Learning an antibody interface on a NarL/FixJ family response regulator, one change at a time

The target is the DNA-binding NarL/FixJ family response regulator from Actinomycetes, possibly one domain of it: MASLTERETEVLACLGEGMTNGQIAGRLCLSEATVKGHVSRLLEKLGCDNRTRAGLLAYEAGLR
The starting binder is an antibody Fv, with its heavy-chain and light-chain variable domains: VH: EVQLVESGGGVVQPGRSLRLSCAASEFTENDLGTHWVRQAPGKGLEWVALIGQVYGNTYYADSVKGRFTISRDNSKNTLYLQMNSLRAEDTAVYYCARSVIIDDDTGRYMSVWGQGTTVTVSS VL: EIVMTQSPAFMSATPGDKVNISCKASQDIDDFLNWYQQKPGEAAIFIIQEVSTLQPGISPRFSGSGYGTDFTLTINNIESEDAAYYFCLQRKNFPRTFGGGTKVEIK

Predicted starting complex, target first:
Amino acid sequence: MASLTERETEVLACLGEGMTNGQIAGRLCLSEATVKGHVSRLLEKLGCDNRTRAGLLAYEAGLR
Amino acid sequence: EVQLVESGGGVVQPGRSLRLSCAASEFTENDLGTHWVRQAPGKGLEWVALIGQVYGNTYYADSVKGRFTISRDNSKNTLYLQMNSLRAEDTAVYYCARSVIIDDDTGRYMSVWGQGTTVTVSS
Amino acid sequence: EIVMTQSPAFMSATPGDKVNISCKASQDIDDFLNWYQQKPGEAAIFIIQEVSTLQPGISPRFSGSGYGTDFTLTINNIESEDAAYYFCLQRKNFPRTFGGGTKVEIK
Repeated sequence: MASLTERETEVLACLGEGMTNGQIAGRLCLSEATVKGHVSRLLEKLGCDNRTRAGLLAYEAGLR
Repeated sequence: EVQLVESGGGVVQPGRSLRLSCAASEFTENDLGTHWVRQAPGKGLEWVALIGQVYGNTYYADSVKGRFTISRDNSKNTLYLQMNSLRAEDTAVYYCARSVIIDDDTGRYMSVWGQGTTVTVSS
Repeated sequence: EIVMTQSPAFMSATPGDKVNISCKASQDIDDFLNWYQQKPGEAAIFIIQEVSTLQPGISPRFSGSGYGTDFTLTINNIESEDAAYYFCLQRKNFPRTFGGGTKVEIK
């Protein structure tokens, strides 16, 4: 996780909780469009297809 | 501005190996994911492989799985594609592509492509 | 793997026309659909991210729509410089897959 920004880490944590973009937007005080951009960027950075795979990858990395 | 330059293409016989390189014009912490895409003569685009920036996880098209290996040398900011057991159907122009952050506040990113390097597999 | 089917494979347009290019996925890909433009002998250019988000430097004449399995790239007021191949790409699942492409010619 050292290469993730603070914002990226916050978004990843929300994805791990199964939150929607609207829920993340509310929690982080962002628009849904902005949240969508961060989720898309995070998926690309992690090399993941979707939110579920990103959460699993982060969980597996965190357990080690 | 980030520019990508592919190299290592050439003409080889079936069964041989080649290693493609993709060098970035500058090192940047804004790089996200990097991948290879190929295009056979007169054909459409085919995604080949991707390597994740954070965990180094790799993914391959079924047509190349087990024969090609994508890797990255962070010290040289260079992406590689090791191509083993080459076949005539691997003949293509190979492009590298990199996703780059364009707006940290919104999380938007863009994809930058190189000009390509040509691989020809023929006997 | 998810099969992406583009239609039409080929079209001819007159400057000023509105052009629609269809891309259909063999299974639900939500909005994980990108569009690329490729002129002959050149690398592709990323034009639209995730259905409708226009990339920097791309003309606002380009727009996109759709969700799930049916997607459309629209070129309004088409110009001669828009003559190219257009490809969709799904990134919902690995392997990522492109559509077969649509060649657009301008009369």

Residues are numbered sequentially along each chain shown, not by an antibody scheme. The site we study on the target runs from the start of the chain (Met1 to Glu8) through the helical stretch Ala33 to Leu46, into the loop at Gly47 to Asp49, with Leu57 nearby. It mixes bases (Arg7, Lys36, Arg41, Lys45), acids (Glu8, Glu44) and greasy residues (Leu4, Leu46, Leu57). Every structure and every verdict on binding here is computed; nothing has been measured. For the starting binder, the model finds no placement on the target that it trusts, so we cannot say what any of its residues touches.

Is heavy-chain Asp104Glu likely to strengthen binding? The position lies in CDR-H3, and the change keeps the acid but lengthens it. What Asp104 touches is unknown here.
Result: No, it probably weakens it. The variant has no trusted placement either, so the contacts give no reason. The template stays as it is.

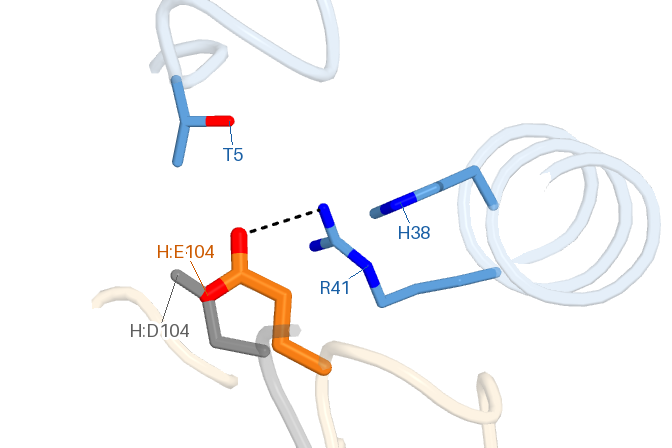
Heavy-chain Asp104Glu, with the old side chain in gray, the new one in orange and the target's Thr5, His38 and Arg41 in blue. In every panel, a dashed line is a polar contact in that particular model; only those that persist from model to model count as bonds in the text.

Is the heavy-chain Ile101Tyr/Gly107His variant predicted to strengthen or weaken binding to the target? Both positions are in CDR-H3; one gains an aromatic ring, the other a ring where there was no side chain. The old contacts are again unknown.
Result: Predicted to weaken it. No reliable pose appears, so the cause stays open, and the two changes cannot be told apart. The template is kept.

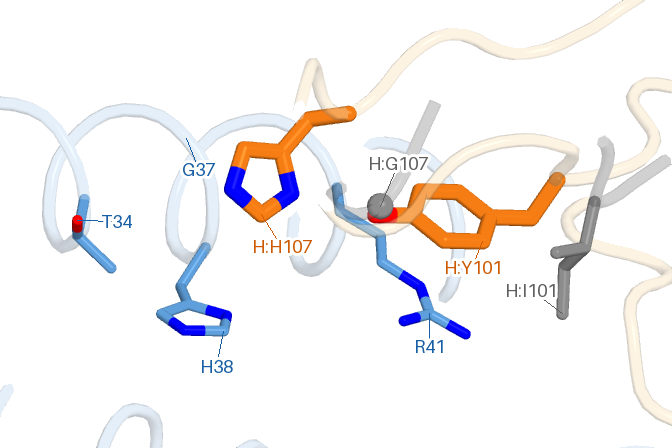
Heavy-chain Gly107His and Ile101Tyr, with the old binder laid onto the new pose, near the target's Thr34, Gly37, His38 and Arg41.

Would the heavy-chain Leu32Asp/Gly33Lys variant bind the target weaker than the template, or stronger? Here CDR-H1 swaps a greasy residue for an acid and a bare glycine for a long base. Neither old residue has a known contact.
Result: Weaker, most likely. With no dependable pose before or after, the structures do not explain it. The template does not change.

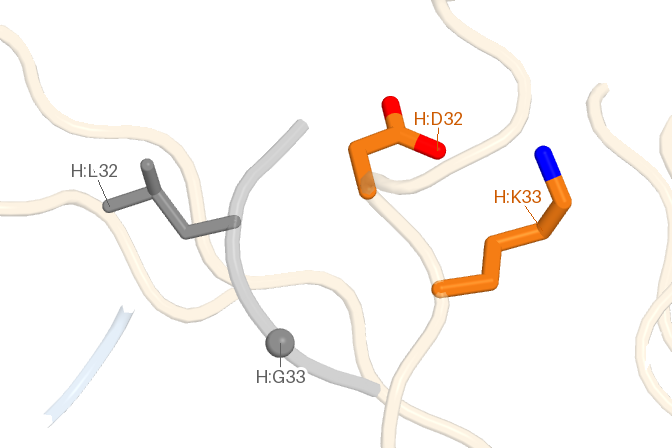
Heavy-chain Leu32Asp and Gly33Lys, with the old binder laid onto the new pose and no target residue close enough to be drawn.

Could heavy-chain Val54Ile with light-chain Asp31Gln boost the binder's affinity for the target? The first change adds a little greasy bulk in CDR-H2; the second removes a charge in CDR-L1. What the old residues touch is unknown.
Result: Yes, it is predicted to boost binding, and this variant becomes the template. Contacts can now be read. Heavy-chain Ile54 packs against the target's Ala2, Leu4, Lys45 and Leu46, and its backbone hydrogen-bonds with that of Lys45. Light-chain Gln31 hydrogen-bonds to the backbone of Ala33. A larger nonpolar side chain plausibly suits the greasy patch, but the pair is untested separately.

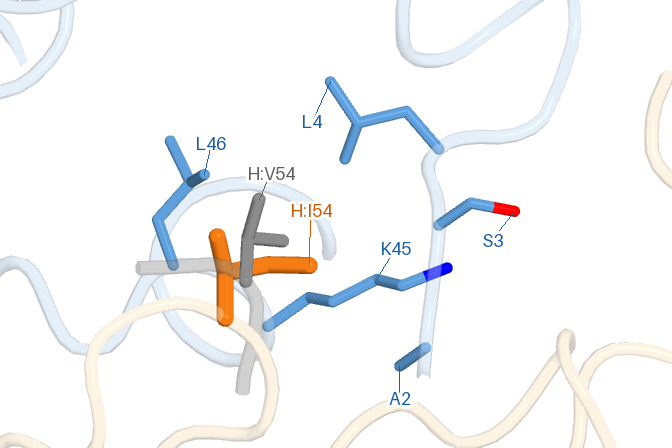
Heavy-chain Val54Ile beside the target's Ala2, Ser3, Leu4, Lys45 and Leu46.

Is heavy-chain Gly52Ala/Tyr55Phe likely to strengthen binding? Both sit in CDR-H2. Gly52 makes only slight contact with the target's Glu44, Lys45 and Gly47, while Tyr55 packs on Leu46 and Leu57.
Result: Yes, likely, and the template moves on to this variant. Phe55 keeps both leucines and adds Met1; Ala52 also grazes Leu46. Elsewhere, heavy-chain Glu29 now packs on Ser3 and Gln53 on Lys45, while Leu50 loses Glu44, Ile54 loses Ala2 and Tyr59 loses Asp49. Losing a polar hydroxyl may suit Phe55's greasy surroundings, though Ala52 could share the credit.

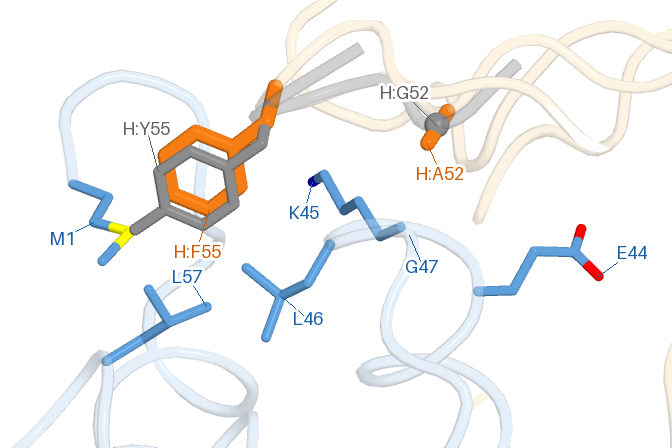
Heavy-chain Tyr55Phe and Gly52Ala beside the target's Met1, Glu44, Lys45, Leu46, Gly47 and Leu57.

Is the heavy-chain Ala52Val variant predicted to strengthen or weaken binding to the target? This is the same CDR-H2 position, now with a bulkier side chain. Ala52 lightly touches the target's Glu44, Lys45, Leu46 and Gly47.
Result: Predicted to weaken it, by a wide margin. The trusted placement disappears, and the template stands. Since this change is alone, it carries the blame; valine is perhaps too large for a spot where alanine is tolerated.

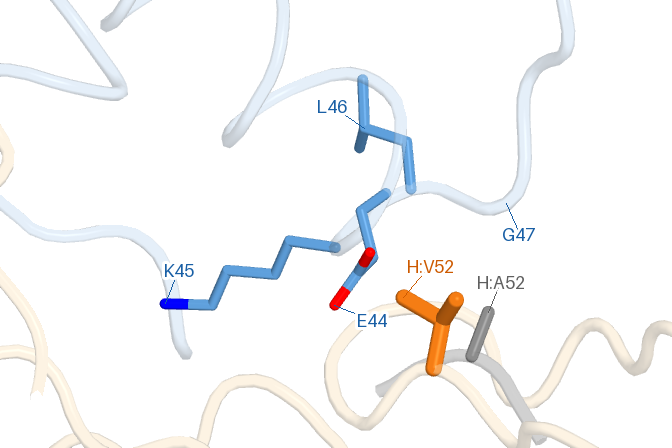
Heavy-chain Ala52Val, laid onto the earlier design's pose, beside the target's Glu44, Lys45, Leu46 and Gly47.

Would the heavy-chain Ile54Tyr/Asp104Ser variant bind the target weaker than the template, or stronger? In CDR-H2, Ile54 packs on the target's Ser3, Leu4, Lys45 and Leu46 and pairs backbone to backbone with Lys45. In CDR-H3, Asp104 hydrogen-bonds to Thr5 and to the backbone of Arg7, and packs on both.
Result: Weaker, most likely, and by a lot. No reliable pose survives, so the template remains. Tyrosine is bulkier and more polar than isoleucine, and serine lacks aspartate's charge; either could be the trouble, and this variant cannot say which.

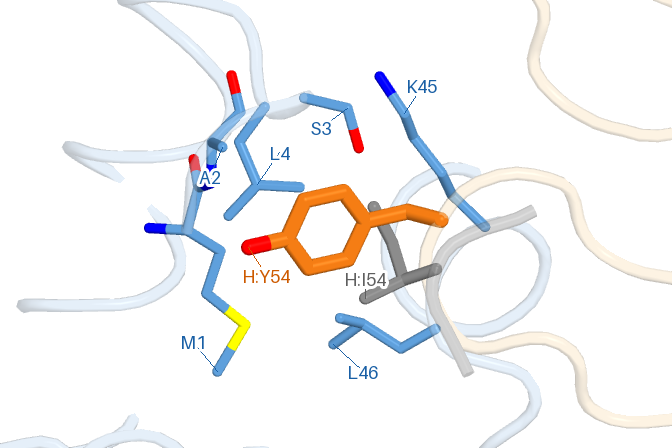
Heavy-chain Ile54Tyr, laid onto the earlier design's pose, beside the target's Met1, Ala2, Ser3, Leu4, Lys45 and Leu46.

Could heavy-chain Asp105Glu boost the binder's affinity for the target? Asp105, in CDR-H3, forms a salt bridge with the target's Arg7, and its backbone hydrogen-bonds to His38.
Result: No, predicted binding stays level, so the template is unchanged. Glu105 makes the same two contacts. The likely reason is simple: either acid can answer the positive charge of Arg7.

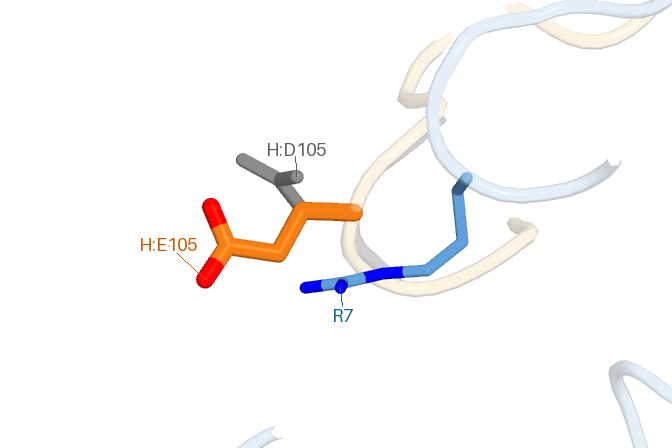
Heavy-chain Asp105Glu beside the target's Arg7.

Is heavy-chain Gly33Ser likely to strengthen binding? Gly33, in CDR-H1, has no steady contact with the target.
Result: Yes, likely, and the template takes it up. Ser33 hydrogen-bonds to the target's Glu44 and packs on it. Heavy-chain Leu50 also packs on Glu44 again, and Ile54 on Ala2, though His35 gives up a hydrogen bond to Glu44. This change is made alone, so the predicted gain belongs to it, probably because a small polar group now meets a charged one.

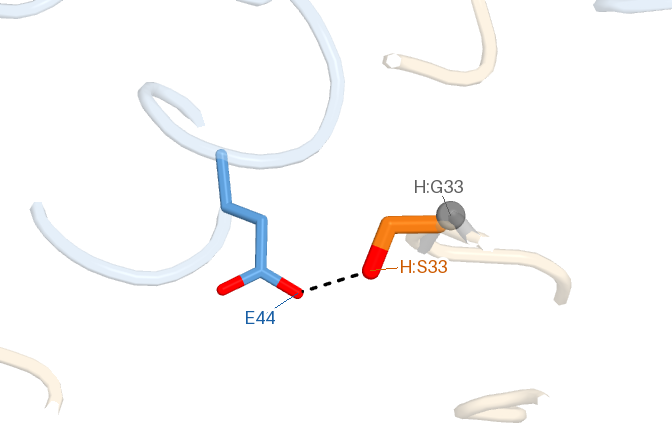
Heavy-chain Gly33Ser beside the target's Glu44.

Is the heavy-chain Asn30Gln/Leu32Val variant predicted to strengthen or weaken binding to the target? Both are in CDR-H1. Asn30 only grazes the target's Thr5 and Lys45, while Leu32 packs on Arg41 and Lys45.
Result: Predicted to weaken it, severely. The dependable pose is gone and the template holds. Valine is smaller than leucine and may cover Arg41 and Lys45 less well, but Asn30Gln is not ruled out.

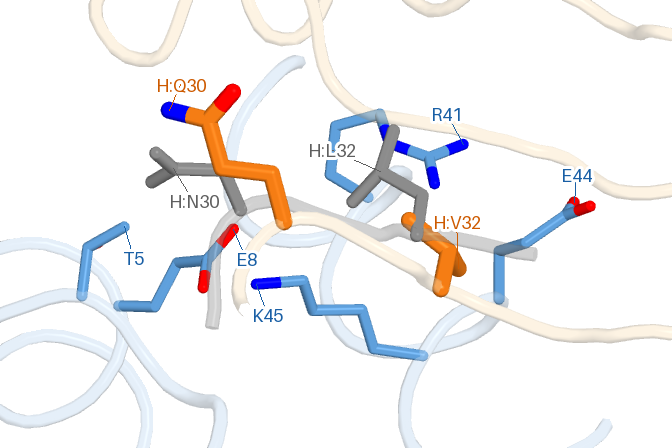
Heavy-chain Leu32Val and Asn30Gln near the target's Thr5, Glu8, Arg41, Glu44 and Lys45.

Would the variant with heavy-chain Ser33Gly/Ile54Val and light-chain Gln31Asp bind the target weaker than the template, or stronger? Ser33 holds Glu44. Ile54 packs on Ala2, Ser3, Leu4, Lys45 and Leu46, and pairs with the Lys45 backbone. Light-chain Gln31 hydrogen-bonds to the Ala33 backbone and packs on Lys36.
Result: Weaker, most likely, so the template stays. Gly33 and light-chain Asp31 have no steady contact with the target. Val54 keeps the backbone pairing but packs only on Lys45 and Leu46, as expected of a smaller side chain. Heavy-chain Leu50 loses Glu44 and light-chain Phe32 loses Gly37; heavy-chain His35 and light-chain Phe94 pick up Glu44. The three shares cannot be separated.

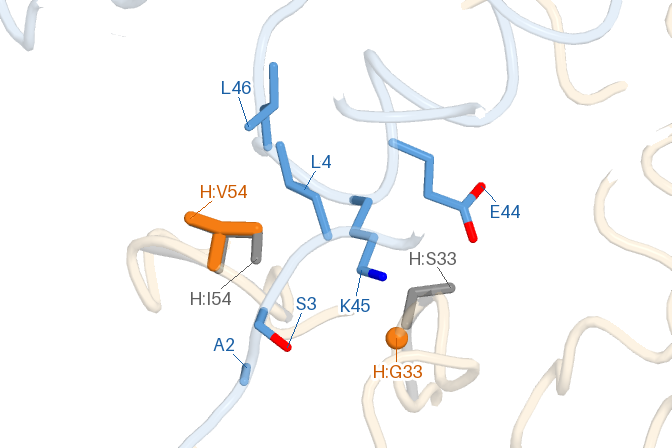
Heavy-chain Ile54Val and Ser33Gly beside the target's Ala2, Ser3, Leu4, Glu44, Lys45 and Leu46.

Could heavy-chain Ser99Tyr/Ile101Leu/Gly107Pro boost the binder's affinity for the target? All three are in CDR-H3. Ser99 lightly touches the target's Glu44, Ile101 lightly touches Glu8 and Arg41, and the backbone of Gly107 hydrogen-bonds to Arg41.
Result: Yes, it is predicted to boost binding, and this variant is the new template. Leu101 now packs on Arg41 and Pro107 on His38, while Tyr99 still only grazes Glu44. Heavy-chain Asn57 gains a hydrogen bond to the Leu46 backbone, and the backbone of Asp104 gains one to Arg41, though Asp104 also comes near the like-charged Glu8. Thr106 and light-chain Glu50 lose their bonds to Arg41. Proline offers nonpolar surface that glycine lacks, which may help, but the three changes share the credit.

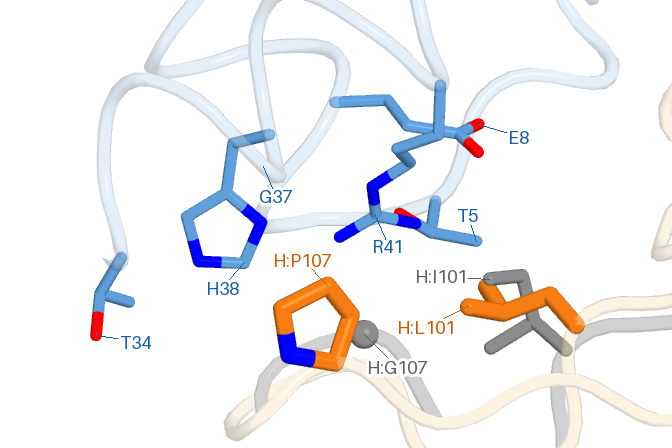
Heavy-chain Gly107Pro and Ile101Leu near the target's Thr5, Glu8, Thr34, Gly37, His38 and Arg41.

Is heavy-chain Val100Phe with light-chain Pro95Val likely to strengthen binding? One is in CDR-H3, the other in CDR-L3, and neither old residue steadily touches the target.
Result: No, probably neutral, and the template is kept. The new residues do not reach the target either, which fits. Around them, light-chain Arg91 gains Ser40 and Phe94 gains Leu43 and Gly47, while heavy-chain Asn57 loses the Leu46 backbone and Tyr59 loses Gly47.

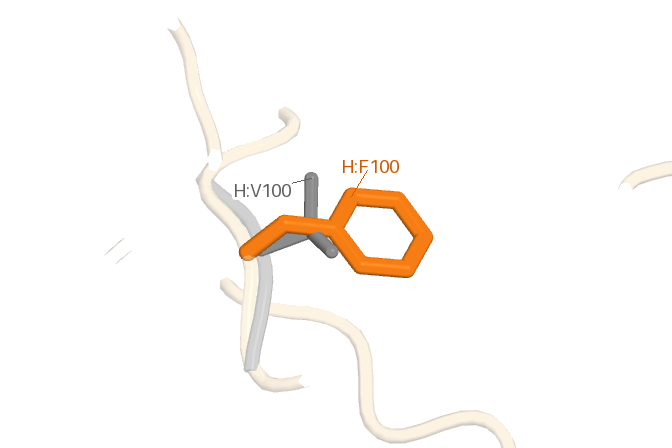
Heavy-chain Val100Phe, with no target residue close enough to be drawn.

Is the variant with heavy-chain Asp104Pro and light-chain Arg96Ile predicted to strengthen or weaken binding to the target? Asp104 hydrogen-bonds to Thr5 and the Arg7 backbone, packs on both residues, and forms a salt bridge and a backbone hydrogen bond with Arg41, despite nearby Glu8. Light-chain Arg96, in CDR-L3, forms a salt bridge with Glu44.
Result: Predicted to weaken it, by a large step. No trusted pose remains, and the template stands. Both changes remove a charge that has an opposite partner on the target, a likely cause, though their shares are unknown.

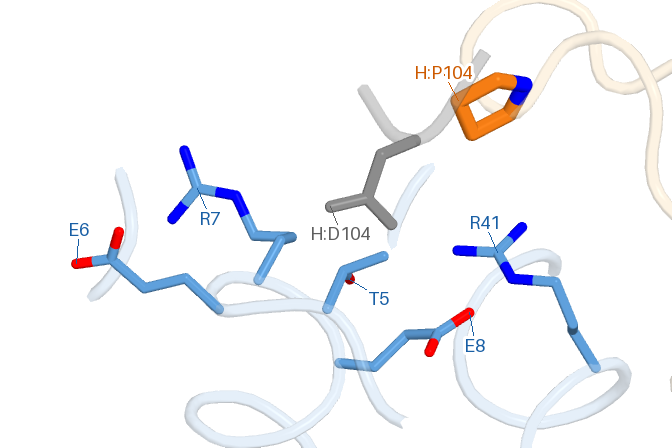
Heavy-chain Asp104Pro near the target's Thr5, Glu6, Arg7, Glu8 and Arg41.

Would the heavy-chain Val100Phe/Asp104Glu variant bind the target weaker than the template, or stronger? Val100 touches nothing steadily; Asp104 has the rich set of contacts just described.
Result: Weaker, most likely, and far so; the template remains. Glu104 keeps its hydrogen bonds to Thr5 and the Arg7 backbone and its salt bridge with Arg41, but loses its packing on Thr5 and its backbone bond to Arg41. Heavy-chain Asp105 loses both Arg7 and His38, while Pro107 adds packing on Gly37 and Arg41. Phe100 still touches nothing, and it looked harmless in its earlier pairing, so suspicion falls on the longer acid, which may unsettle its neighbor.

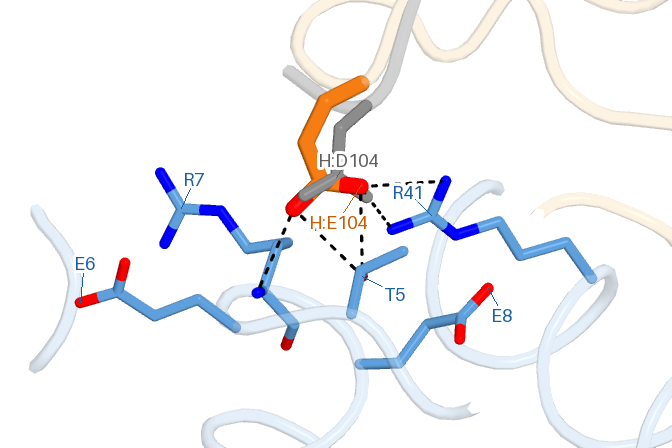
Heavy-chain Asp104Glu near the target's Thr5, Glu6, Arg7, Glu8 and Arg41.

Could heavy-chain Asp31Ser/Gln53Asp boost the binder's affinity for the target? Asp31, in CDR-H1, grazes Lys45. Gln53, in CDR-H2, packs on Lys45 and pairs with it backbone to backbone.
Result: No, it is predicted to reduce binding, and greatly; the template is unchanged. Asp53 keeps the backbone pairing but packs on Ala2 instead of Lys45, perhaps because it is shorter. Ser31 grazes Ala2 and Lys45. Heavy-chain Glu29 loses its backbone bond to Lys45 and Asp105 its salt bridge with Arg7. New backbone bonds from Asp103 and Thr106 to Arg41, and Pro107 packing on Gly37, do not make up for this in the prediction.

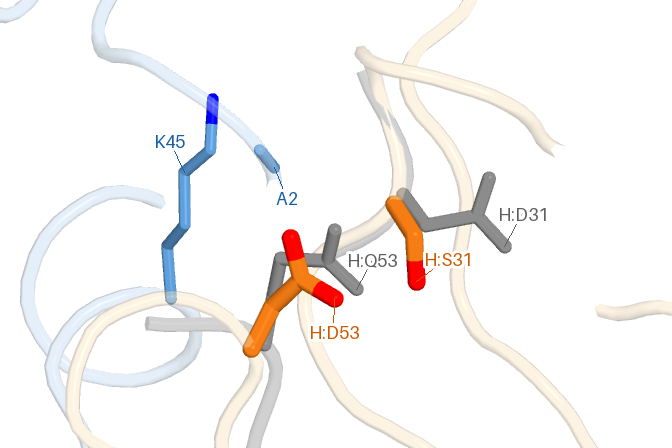
Heavy-chain Gln53Asp and Asp31Ser beside the target's Ala2 and Lys45.

Is heavy-chain Asp31Ser with light-chain Gln55Leu likely to strengthen binding? Asp31 again only grazes Lys45, and Gln55, in CDR-L2, has no steady contact with the target.
Result: No, it probably weakens it, and the template stays. Ser31 still grazes Lys45 and Leu55 touches nothing steadily. Heavy-chain Glu29 again loses its backbone bond to Lys45, while Pro107 gains Gly37. Serine lacks the negative charge that aspartate holds near Lys45, a possible reason, though Gln55Leu is not cleared.

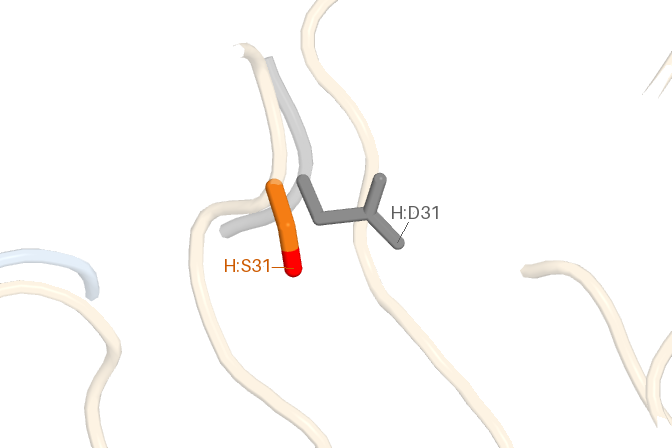
Heavy-chain Asp31Ser, with no target residue close enough to be drawn.

The best design overall is therefore the template that took up Ser99Tyr/Ile101Leu/Gly107Pro, predicted to bind far better than the starting binder, through an interface modelled with moderate confidence: VH: EVQLVESGGGVVQPGRSLRLSCAASEFTENDLSTHWVRQAPGKGLEWVALIAQIFGNTYYADSVKGRFTISRDNSKNTLYLQMNSLRAEDTAVYYCARYVLIDDDTPRYMSVWGQGTTVTVSS VL: EIVMTQSPAFMSATPGDKVNISCKASQDIDQFLNWYQQKPGEAAIFIIQEVSTLQPGISPRFSGSGYGTDFTLTINNIESEDAAYYFCLQRKNFPRTFGGGTKVEIK

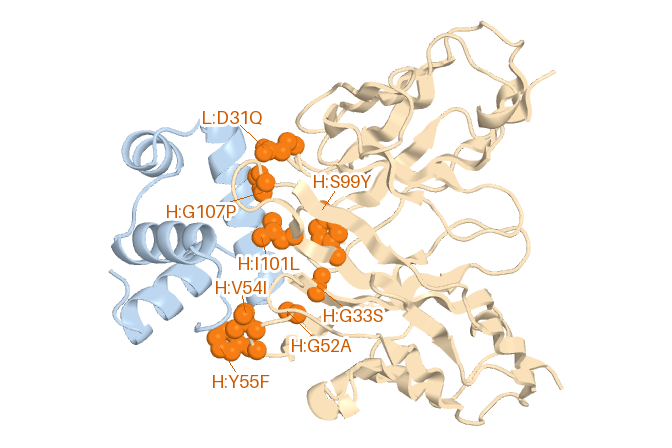
The whole final complex, with the target in pale blue, the binder in pale orange and the side chains that differ from the start as orange spheres.

What, then, does this target want from a binder? The predictions favor a heavy-chain CDR-H2 that lies along Lys45, Leu46 and Gly47: a small residue at 52, where valine alone is costly; isoleucine at 54, better supported than valine or tyrosine, though always tested in company; and phenylalanine at 55, facing Leu46 and Leu57. In CDR-H1, serine at 33 suits Glu44, and leucine at 32 looks worth keeping. In CDR-H3, keep aspartate at 104: every replacement tried there is predicted to hurt, even glutamate, although some came with partners. Position 105 needs an acid for Arg7, and either length serves. Leucine at 101 and proline at 107 are favored as part of a set. On the light chain, glutamine at 31 reaches Ala33 and Lys36, and arginines at 91 and 96 pair with Glu44. Avoid extra bulk at 52, and be wary of losing charges that have opposite partners on the target.